The target was a flavin reductase, an enzyme that reduces flavin cofactors. Its binding site was a patch of beta strands and neighbouring loops, offering both nonpolar side chains and exposed backbone groups.

Target sequence: MDRTHEDSLTERYRELSDDIAAAVAVVSVKRGTALHAITVDSFLDVSYDPPTMAVSIYGGSRMMESLEMSDHYAISLLNSSQRDVSERLGASGQPLYGSLKGIDTFPAPHSGQPVLTDAIAWFELRQTQTLEIATHYLVVGEVVSMGTGVNSSKSKPLLRWRKGYGTIGPR

Starting minibinder, 67 residues: MMTREERRRIIMELLGLTEEEYEEYFEEFYEYALDTYEALRAKGYSEEEARKFIRDIFESYKLHKAR

The two are predicted to dock like this:
């Protein structure tokens, strides 16, 4: 394969950006009668007042299509026991629908968007703004309901670093 | 069929409400809370787990409504 300047630059950026340690979450949304969800690590809390979050979604993705069809969505923060959930929902080639089969969810109170029952924390969001940035969209939402998962008090976060998973260590 | 009074009592126990608090908050959330509690119980979660989960959501809901 012939390397180009663009391929080499993108490759170098990927190499260095792998050092971004990140919490892992699932973005989820209803699509018709089915539930659609993907793993993300490109999200942030934007503001405490009003409570506001943002997530970066690839513009060509099926998830972006689903988000364009819905005013609401959910974000569930994963715990350290949910590595298998993260790997499953982050894998390429997953079915568009039925990806949450076997993963326990409940409908959020305002819009019924699916939330992972075992999440450390979860947020139901109403879209307020979407910005096109390079190949992605930054989808911004105001939190309209939120909570913790059923067993969250005993949970540590799932973290991703250098293509590996871990959690927070002792101090 | 559950009467309105029976439903009210169950919701008050589920959310830990006094009668004054019950009258203050929205009926639509109460229906959601009961439905979600029953769904969690059917999935095998204990009464304690399901109740705690719903109460946590309710506390956040109250904070949003107080804005």
């Amino acid at each position: 394969m012939d390397r180009t300047h663009e391929d080499s630059l993108t490759e170098r950026y990927r190499e260095l950006s792998d050092d971004i340690a990140a919490a892992v979450a699932v973005v989820s949304v209803k699509r018709g009668t089915a539930l659609h969800a993907i793993t993300v690590d490109s999200f942030l809390d934007v503001s405490y007042d009003p409570p506001t979050m943002a997530v970066s979604i690839y513009g060509g993705s099926r998830m972006m299509e689903s988000l364009e069809m819905s005013d609401h969505y959910a974000i569930s923060l994963l715990n350290s026991s949910q590595r298998d959930v993260s790997e499953r929902l982050g894998a390429s080639g997953q079915p568009l629908y039925g990806s949450l089969k076997g993963i326990d969810t409940f409908p959020a109170p305002h819009s019924g968007q699916p939330v992972l029952t075992d999440a450390i924390a979860w947020f139901e969001l109403r879209q307020t703004q979407t910005l096109e940035i390079a190949t992605h969209y930054l989808v911004v939402g105001e939190v309209v309901s939120m909570g913790t998962g059923v067993n969250s008090s005993k949970s540590k976060p799932l973290l991703r670093w250098r293509k590996g998973y871990g959690t927070i260590g002792p101090r | 069929m559950m009467t309105r009074e029976e439903r009210r009592r169950i919701i008050m126990e589920l959310l830990g409400l006094t009668e004054e608090e019950y009258e203050e908050y929205f009926e639509e959330f109460y229906e959601y809370a009961l439905d979600t509690y029953e769904a969690l119980r059917a999935k095998g979660y204990s009464e304690e787990e399901a109740r705690k989960f719903i109460r946590d959501i309710f506390e956040s809901y109250k904070l949003h409504k107080a804005r």

Nothing here was measured in an experiment: all structures and binding effects were computed predictions.

In the starting model, Tyr32 on the binder's second helix lay against target Pro107 to Pro109, while binder Lys43 and Tyr45 engaged target Asp104. The third helix covered target Phe106, Trp122 and the stretch from Val143 to Val150. Each round made changes to the template, the best binder so far.

Round 1 combined Y32R, E49Q, R55E and H64Y, and was predicted to weaken binding. Binder Tyr32 and His64 had hydrogen-bonded to the target backbone, Glu49 had rested on target Val150, and Arg55 had no stable partner. The variant could not be placed reliably, so no single change could be blamed.

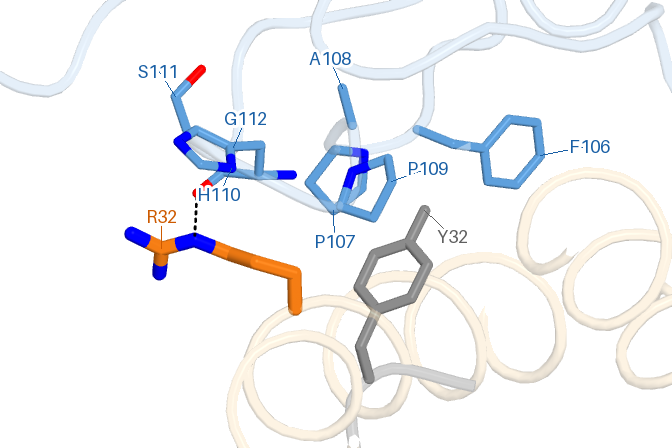
Y32R beside target Phe106 to Gly112, with the old side chain gray, the new one orange and target residues blue. Dashes in these pictures mark polar contacts in a single prediction; the text follows the consensus of the predictions, so the two can differ.

Round 2 tried A33L and E49V, which were predicted to strengthen binding and entered the template. Binder position 33 had no lasting target contact either way, and position 49, on the third helix, still met target Val150. Valine may have suited that nonpolar neighbour better than glutamate, but its effect was not separated from that of A33L.

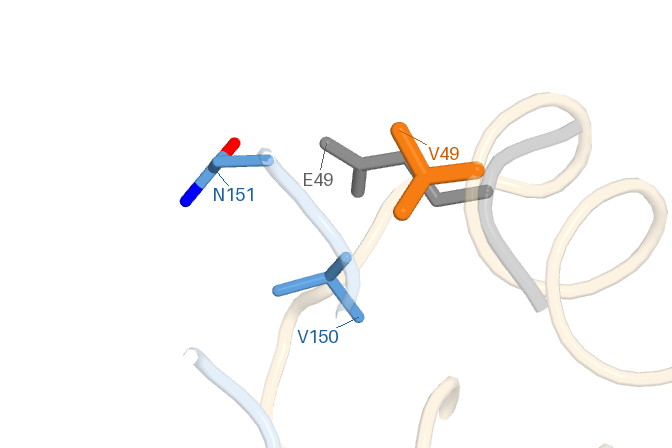
E49V beside target Val150 and Asn151.

Round 3 made D56Y alone, and predicted binding weakened greatly. On the binder's third helix, Asp56 had hydrogen-bonded to the backbone and side chain of target Thr148. A bulky ring probably could not reproduce that arrangement, though the variant's placement was too uncertain to tell.

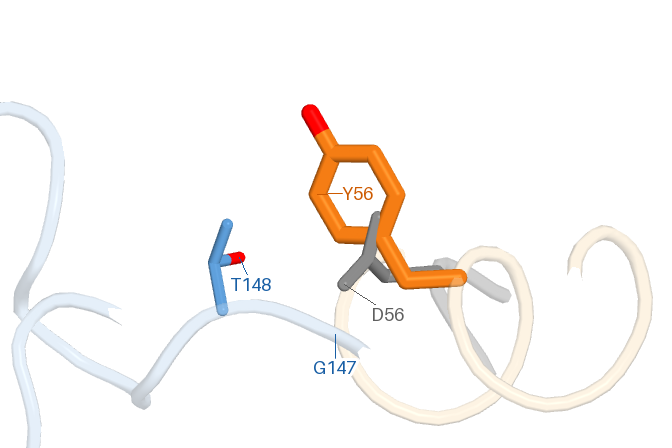
D56Y near target Gly147 and Thr148.

In round 4, H64Y was predicted to strengthen binding and was carried forward. Like the histidine, this tyrosine late in the third helix hydrogen-bonded to the backbone of target Val143 and lay against Val144 and Met146. The larger ring perhaps covered those nonpolar side chains better.

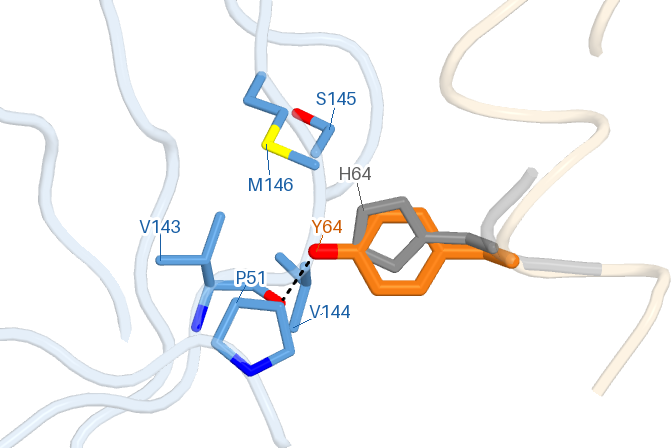
H64Y with target Pro51 and Val143 to Met146.

Round 5 tested D56E, which was predicted to weaken binding. The glutamate kept the hydrogen bonds to target Thr148, but binder Tyr45 lost its bond to target Asp104, and binder Tyr64 let go of target Val143 and Met146. The longer side chain may have nudged the binder, at a cost that new contacts with target Pro109 and His110 did not repay.

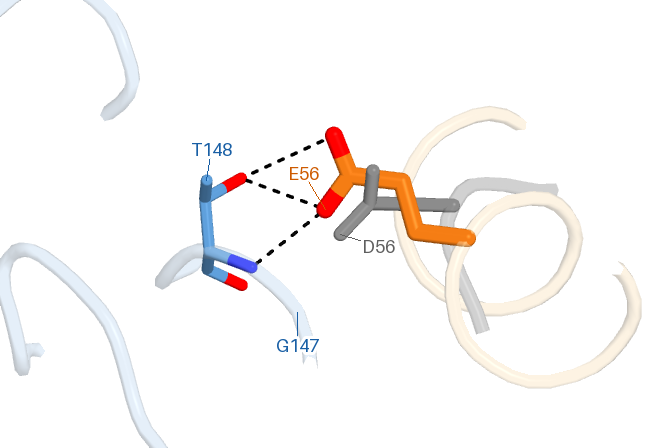
D56E near target Gly147 and Thr148.

Round 6 paired Y32L with K52Q and was predicted to weaken binding sharply. Binder Leu32 touched target Pro107 and Pro109 but could not replace tyrosine's hydrogen bond to the Pro107 backbone. Hydrogen bonds to target Asp104 and the backbones of Thr105 and Thr148 also went. Binder position 52 stayed off the interface, making Y32L the likelier cause.

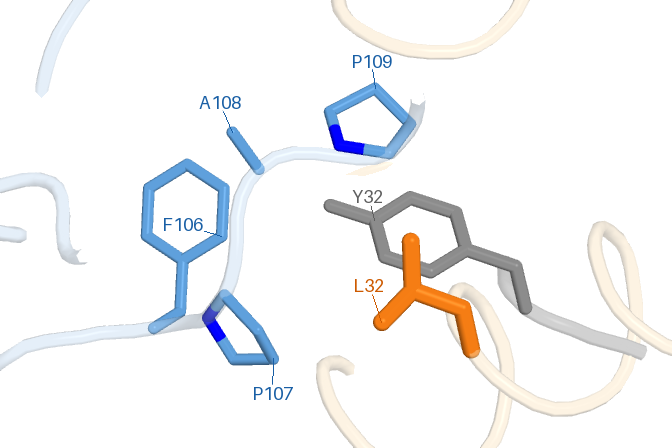
Y32L against target Phe106 to Pro109.

Round 7 brought M2L, F29A, Y32R and V49K, which together were predicted to strengthen binding and formed the next template. The binder shifted on the target. Its Arg32 gave up tyrosine's bond to target Pro107, lay along Pro107, Pro109, Ser111 and Gly112, and hydrogen-bonded to the backbone of Pro109 and His110. Arginine's reach and hydrogen-bond donors suit exposed carbonyls, which may have outweighed the like charge of target Lys30 nearby.

Binder Ala29 settled against target Pro109, which phenylalanine had only grazed, while position 2 stayed clear of the target. Binder Lys49 kept the contact with target Val150 and, like binder Tyr45, gained a hydrogen bond to target Asn151. Binder Thr36 and Ile57 reached target Phe106, while hydrogen bonds to target Asp104, Thr105 and Thr148 were lost. Y32R had also appeared in round 1, so its value may have depended on the accompanying changes.

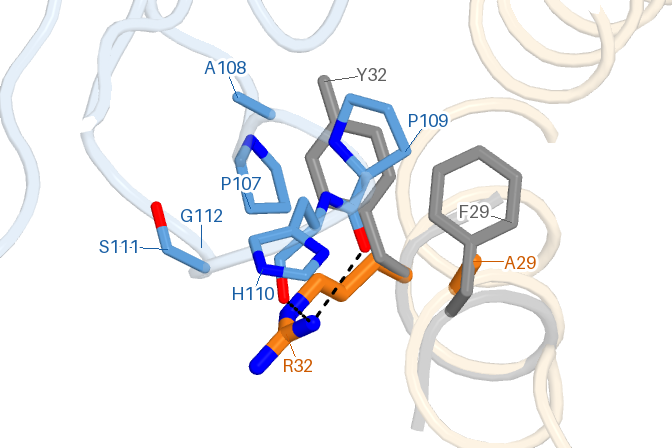
Y32R and F29A beside target Pro107 to Gly112, with the old binder laid onto the new pose.

Round 8 introduced E28Q, Y45F, K49L and F53I, and computed binding became much weaker. Binder Phe45 and Leu49 lacked the polar groups that had bonded to target Asn151. Binder Ile53 kept target Val150 but missed Phe106 and Gly149, which the ring had covered. Binder position 28 lost its faint contacts, and Arg32 its bond to target Pro109. Any of these losses could have contributed.

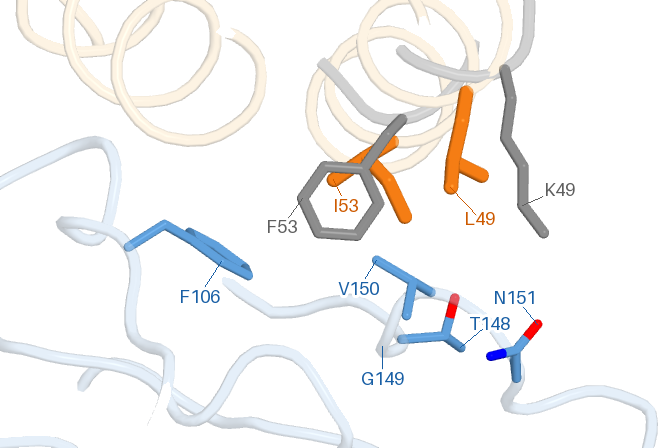
F53I and K49L with target Phe106 and Thr148 to Asn151.

In round 9, R32M, Y45H, F53Y and S60L were predicted to weaken binding greatly. No dependable model of the complex emerged. Methionine and leucine side chains could not make the hydrogen bonds that binder Arg32 and Ser60 had offered the target backbone, a plausible but unisolated cause.

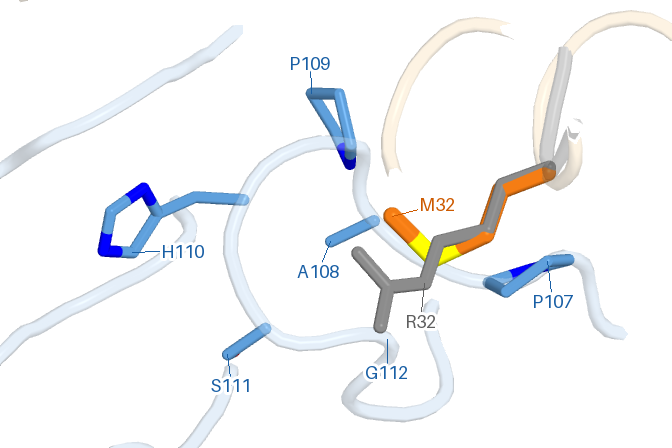
R32M beside target Pro107 to Gly112, with the variant laid onto the earlier design's pose.

Round 10 restored starting residues through R32Y and K49E, and was predicted to weaken binding by a wide margin. The binder shifted and recovered its early hydrogen bonds to target Asp104, Thr105 and Pro107. It lost those to target Pro109, His110 and Asn151, and binder Ala29 left the proline. This suggested that the arrangement with Arg32 and Lys49 was worth more, without separating the two.

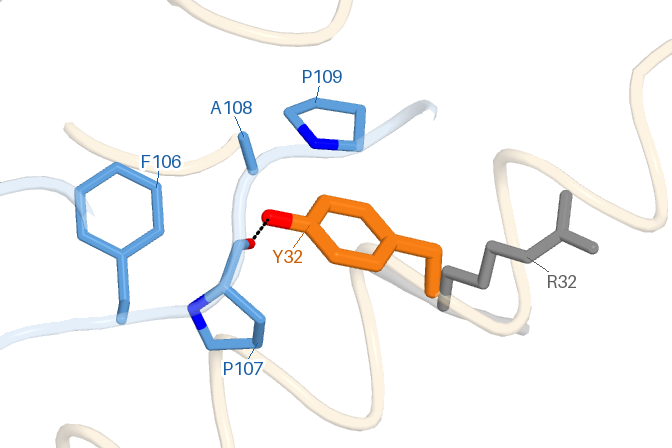
R32Y beside target Phe106 to Pro109, with the old binder laid onto the new pose.

Round 11 applied D56E to the current template, and predicted binding weakened greatly. Binder Asp56 no longer had a stable partner, and glutamate only brushed target Met146 and Thr148. The contacts did not explain the drop.

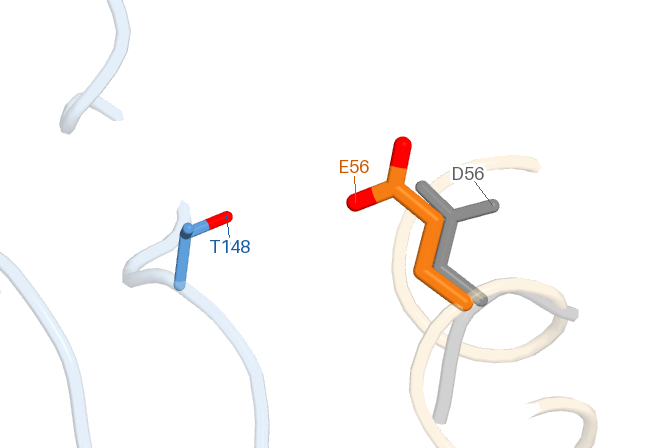
D56E near target Thr148.

Round 12 combined A39S with D56E and left predicted binding about the same, so the template stood. Binder position 39, on the second helix, stayed off the target, and Glu56 just grazed target Thr148. Nothing in the contacts accounted for the difference from round 11.

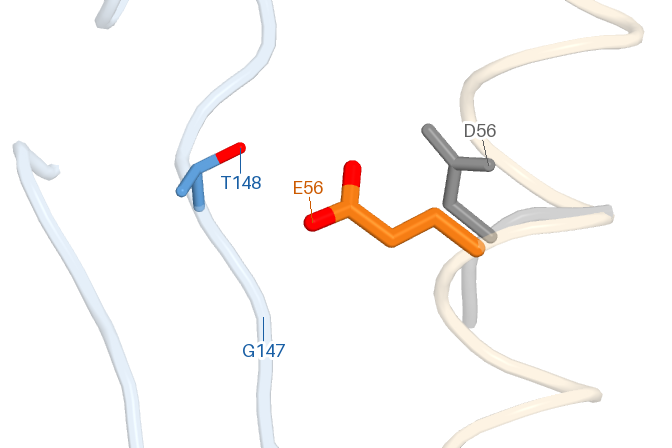
D56E alongside target Gly147 and Thr148.

In round 13, R8K and A39S were predicted to weaken binding. Neither binder position 8, on the first helix, nor position 39 held the target before or after. Binder Tyr61 lost contact with target Ser145, so the effect was perhaps indirect.

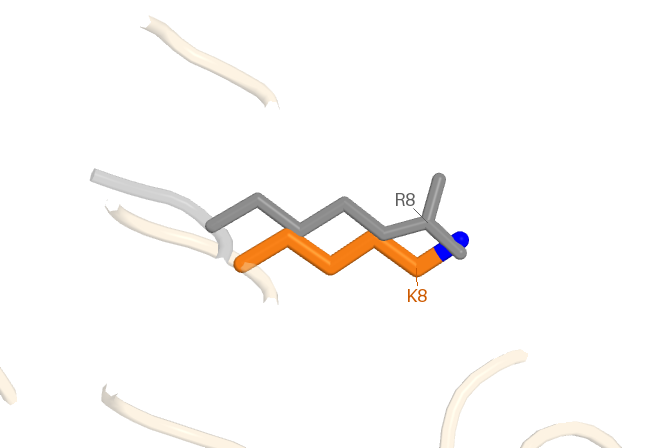
R8K, with no target residue close enough to draw.

Round 14 made A29F, R32Q, Y45H and R67L, for a large predicted weakening of binding. Binder Phe29 still met target Pro109, but the shorter Gln32 only skimmed the region where arginine had bonded. Binder His45 lacked the hydrogen bond to target Asn151, and replacing the terminal Arg67 removed a salt bridge to target Asp49. These polar losses probably added up.

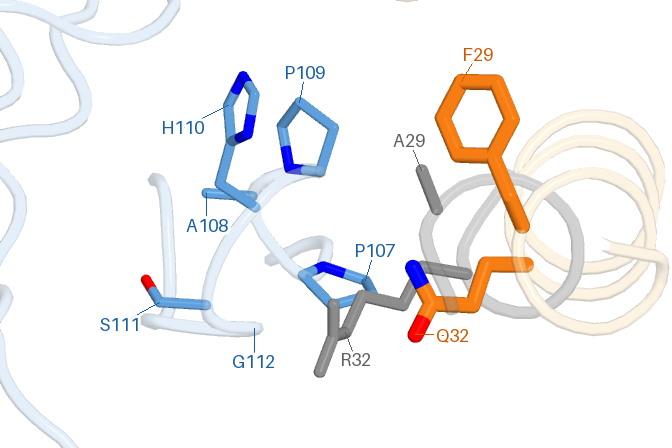
R32Q and A29F against target Pro107 to Gly112.

Round 15 tried R32M, K49Q, I57V and S60H, which were predicted to weaken binding severely. All altered interface residues, including binder Ile57, which had nestled against target Phe106, Pro109 and Trp122. The variant's position on the target was too uncertain to reveal which change mattered.

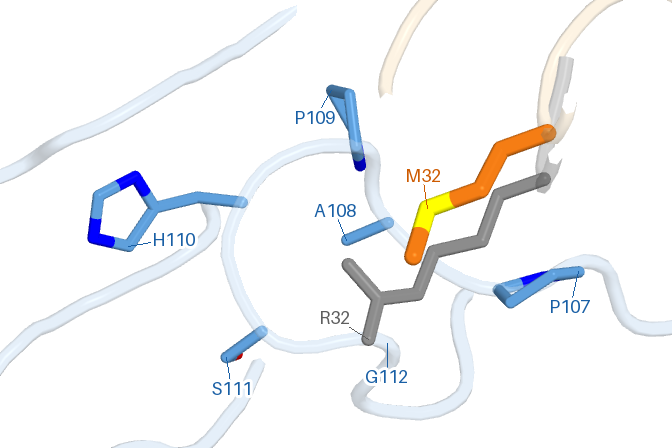
R32M near target Pro107 to Gly112.

Round 16 tested A39S alone, with essentially no predicted effect on binding, and the template stayed. Neither side chain engaged the target. That pointed to R8K, or the pairing, as the source of the loss in round 13.

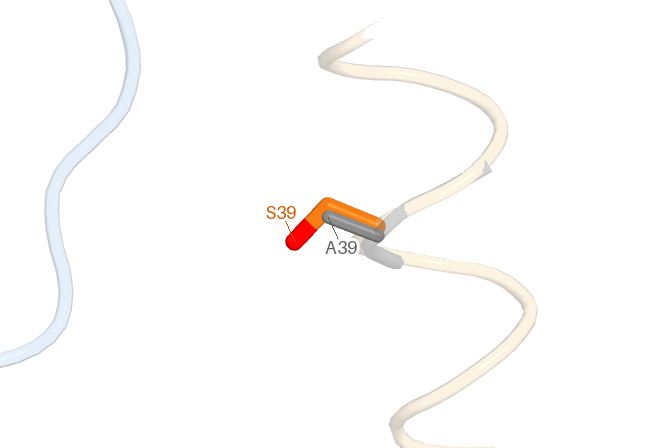
A39S, with no target residue near enough to show.

The best design was the template from round 7, predicted to bind far more strongly than the start, with a confidently modelled interface. Its net changes were M2L, F29A, Y32R, A33L, E49K and H64Y.

Final sequence: MLTREERRRIIMELLGLTEEEYEEYFEEAYERLLDTYEALRAKGYSEEKARKFIRDIFESYKLYKAR

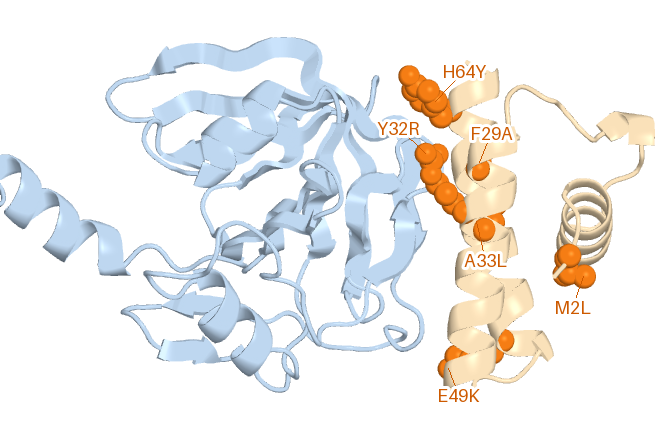
The whole final complex, with the target pale blue, the binder pale orange and side chains that differ from the start as orange spheres.

The predictions favored a binder with a nonpolar centre flanked by hydrogen bonds. In the centre, binder Phe53 and Ile57 together covered target Phe106, Trp122 and Val150. On one side, a long donor, Arg32, reached the backbone of target Pro109 and His110, with a small Ala29 beside it. On the other, binder Tyr45 and Lys49 bonded to target Asn151. These preferences came from grouped changes; only tyrosine at binder position 64, against target Val144, was isolated as a gain. Binder Ser60 and Tyr61 added hydrogen bonds to target Met146 and His110, and binder Lys43 and Arg67 supplied positive charges for target Asp104 and Asp49.

The predictions disfavored sets of changes that put leucine, methionine or glutamine at binder position 32, replaced Phe53, or removed the donors at 45 and 49. They also favored keeping the short Asp56, since larger side chains there never helped and usually weakened predicted binding.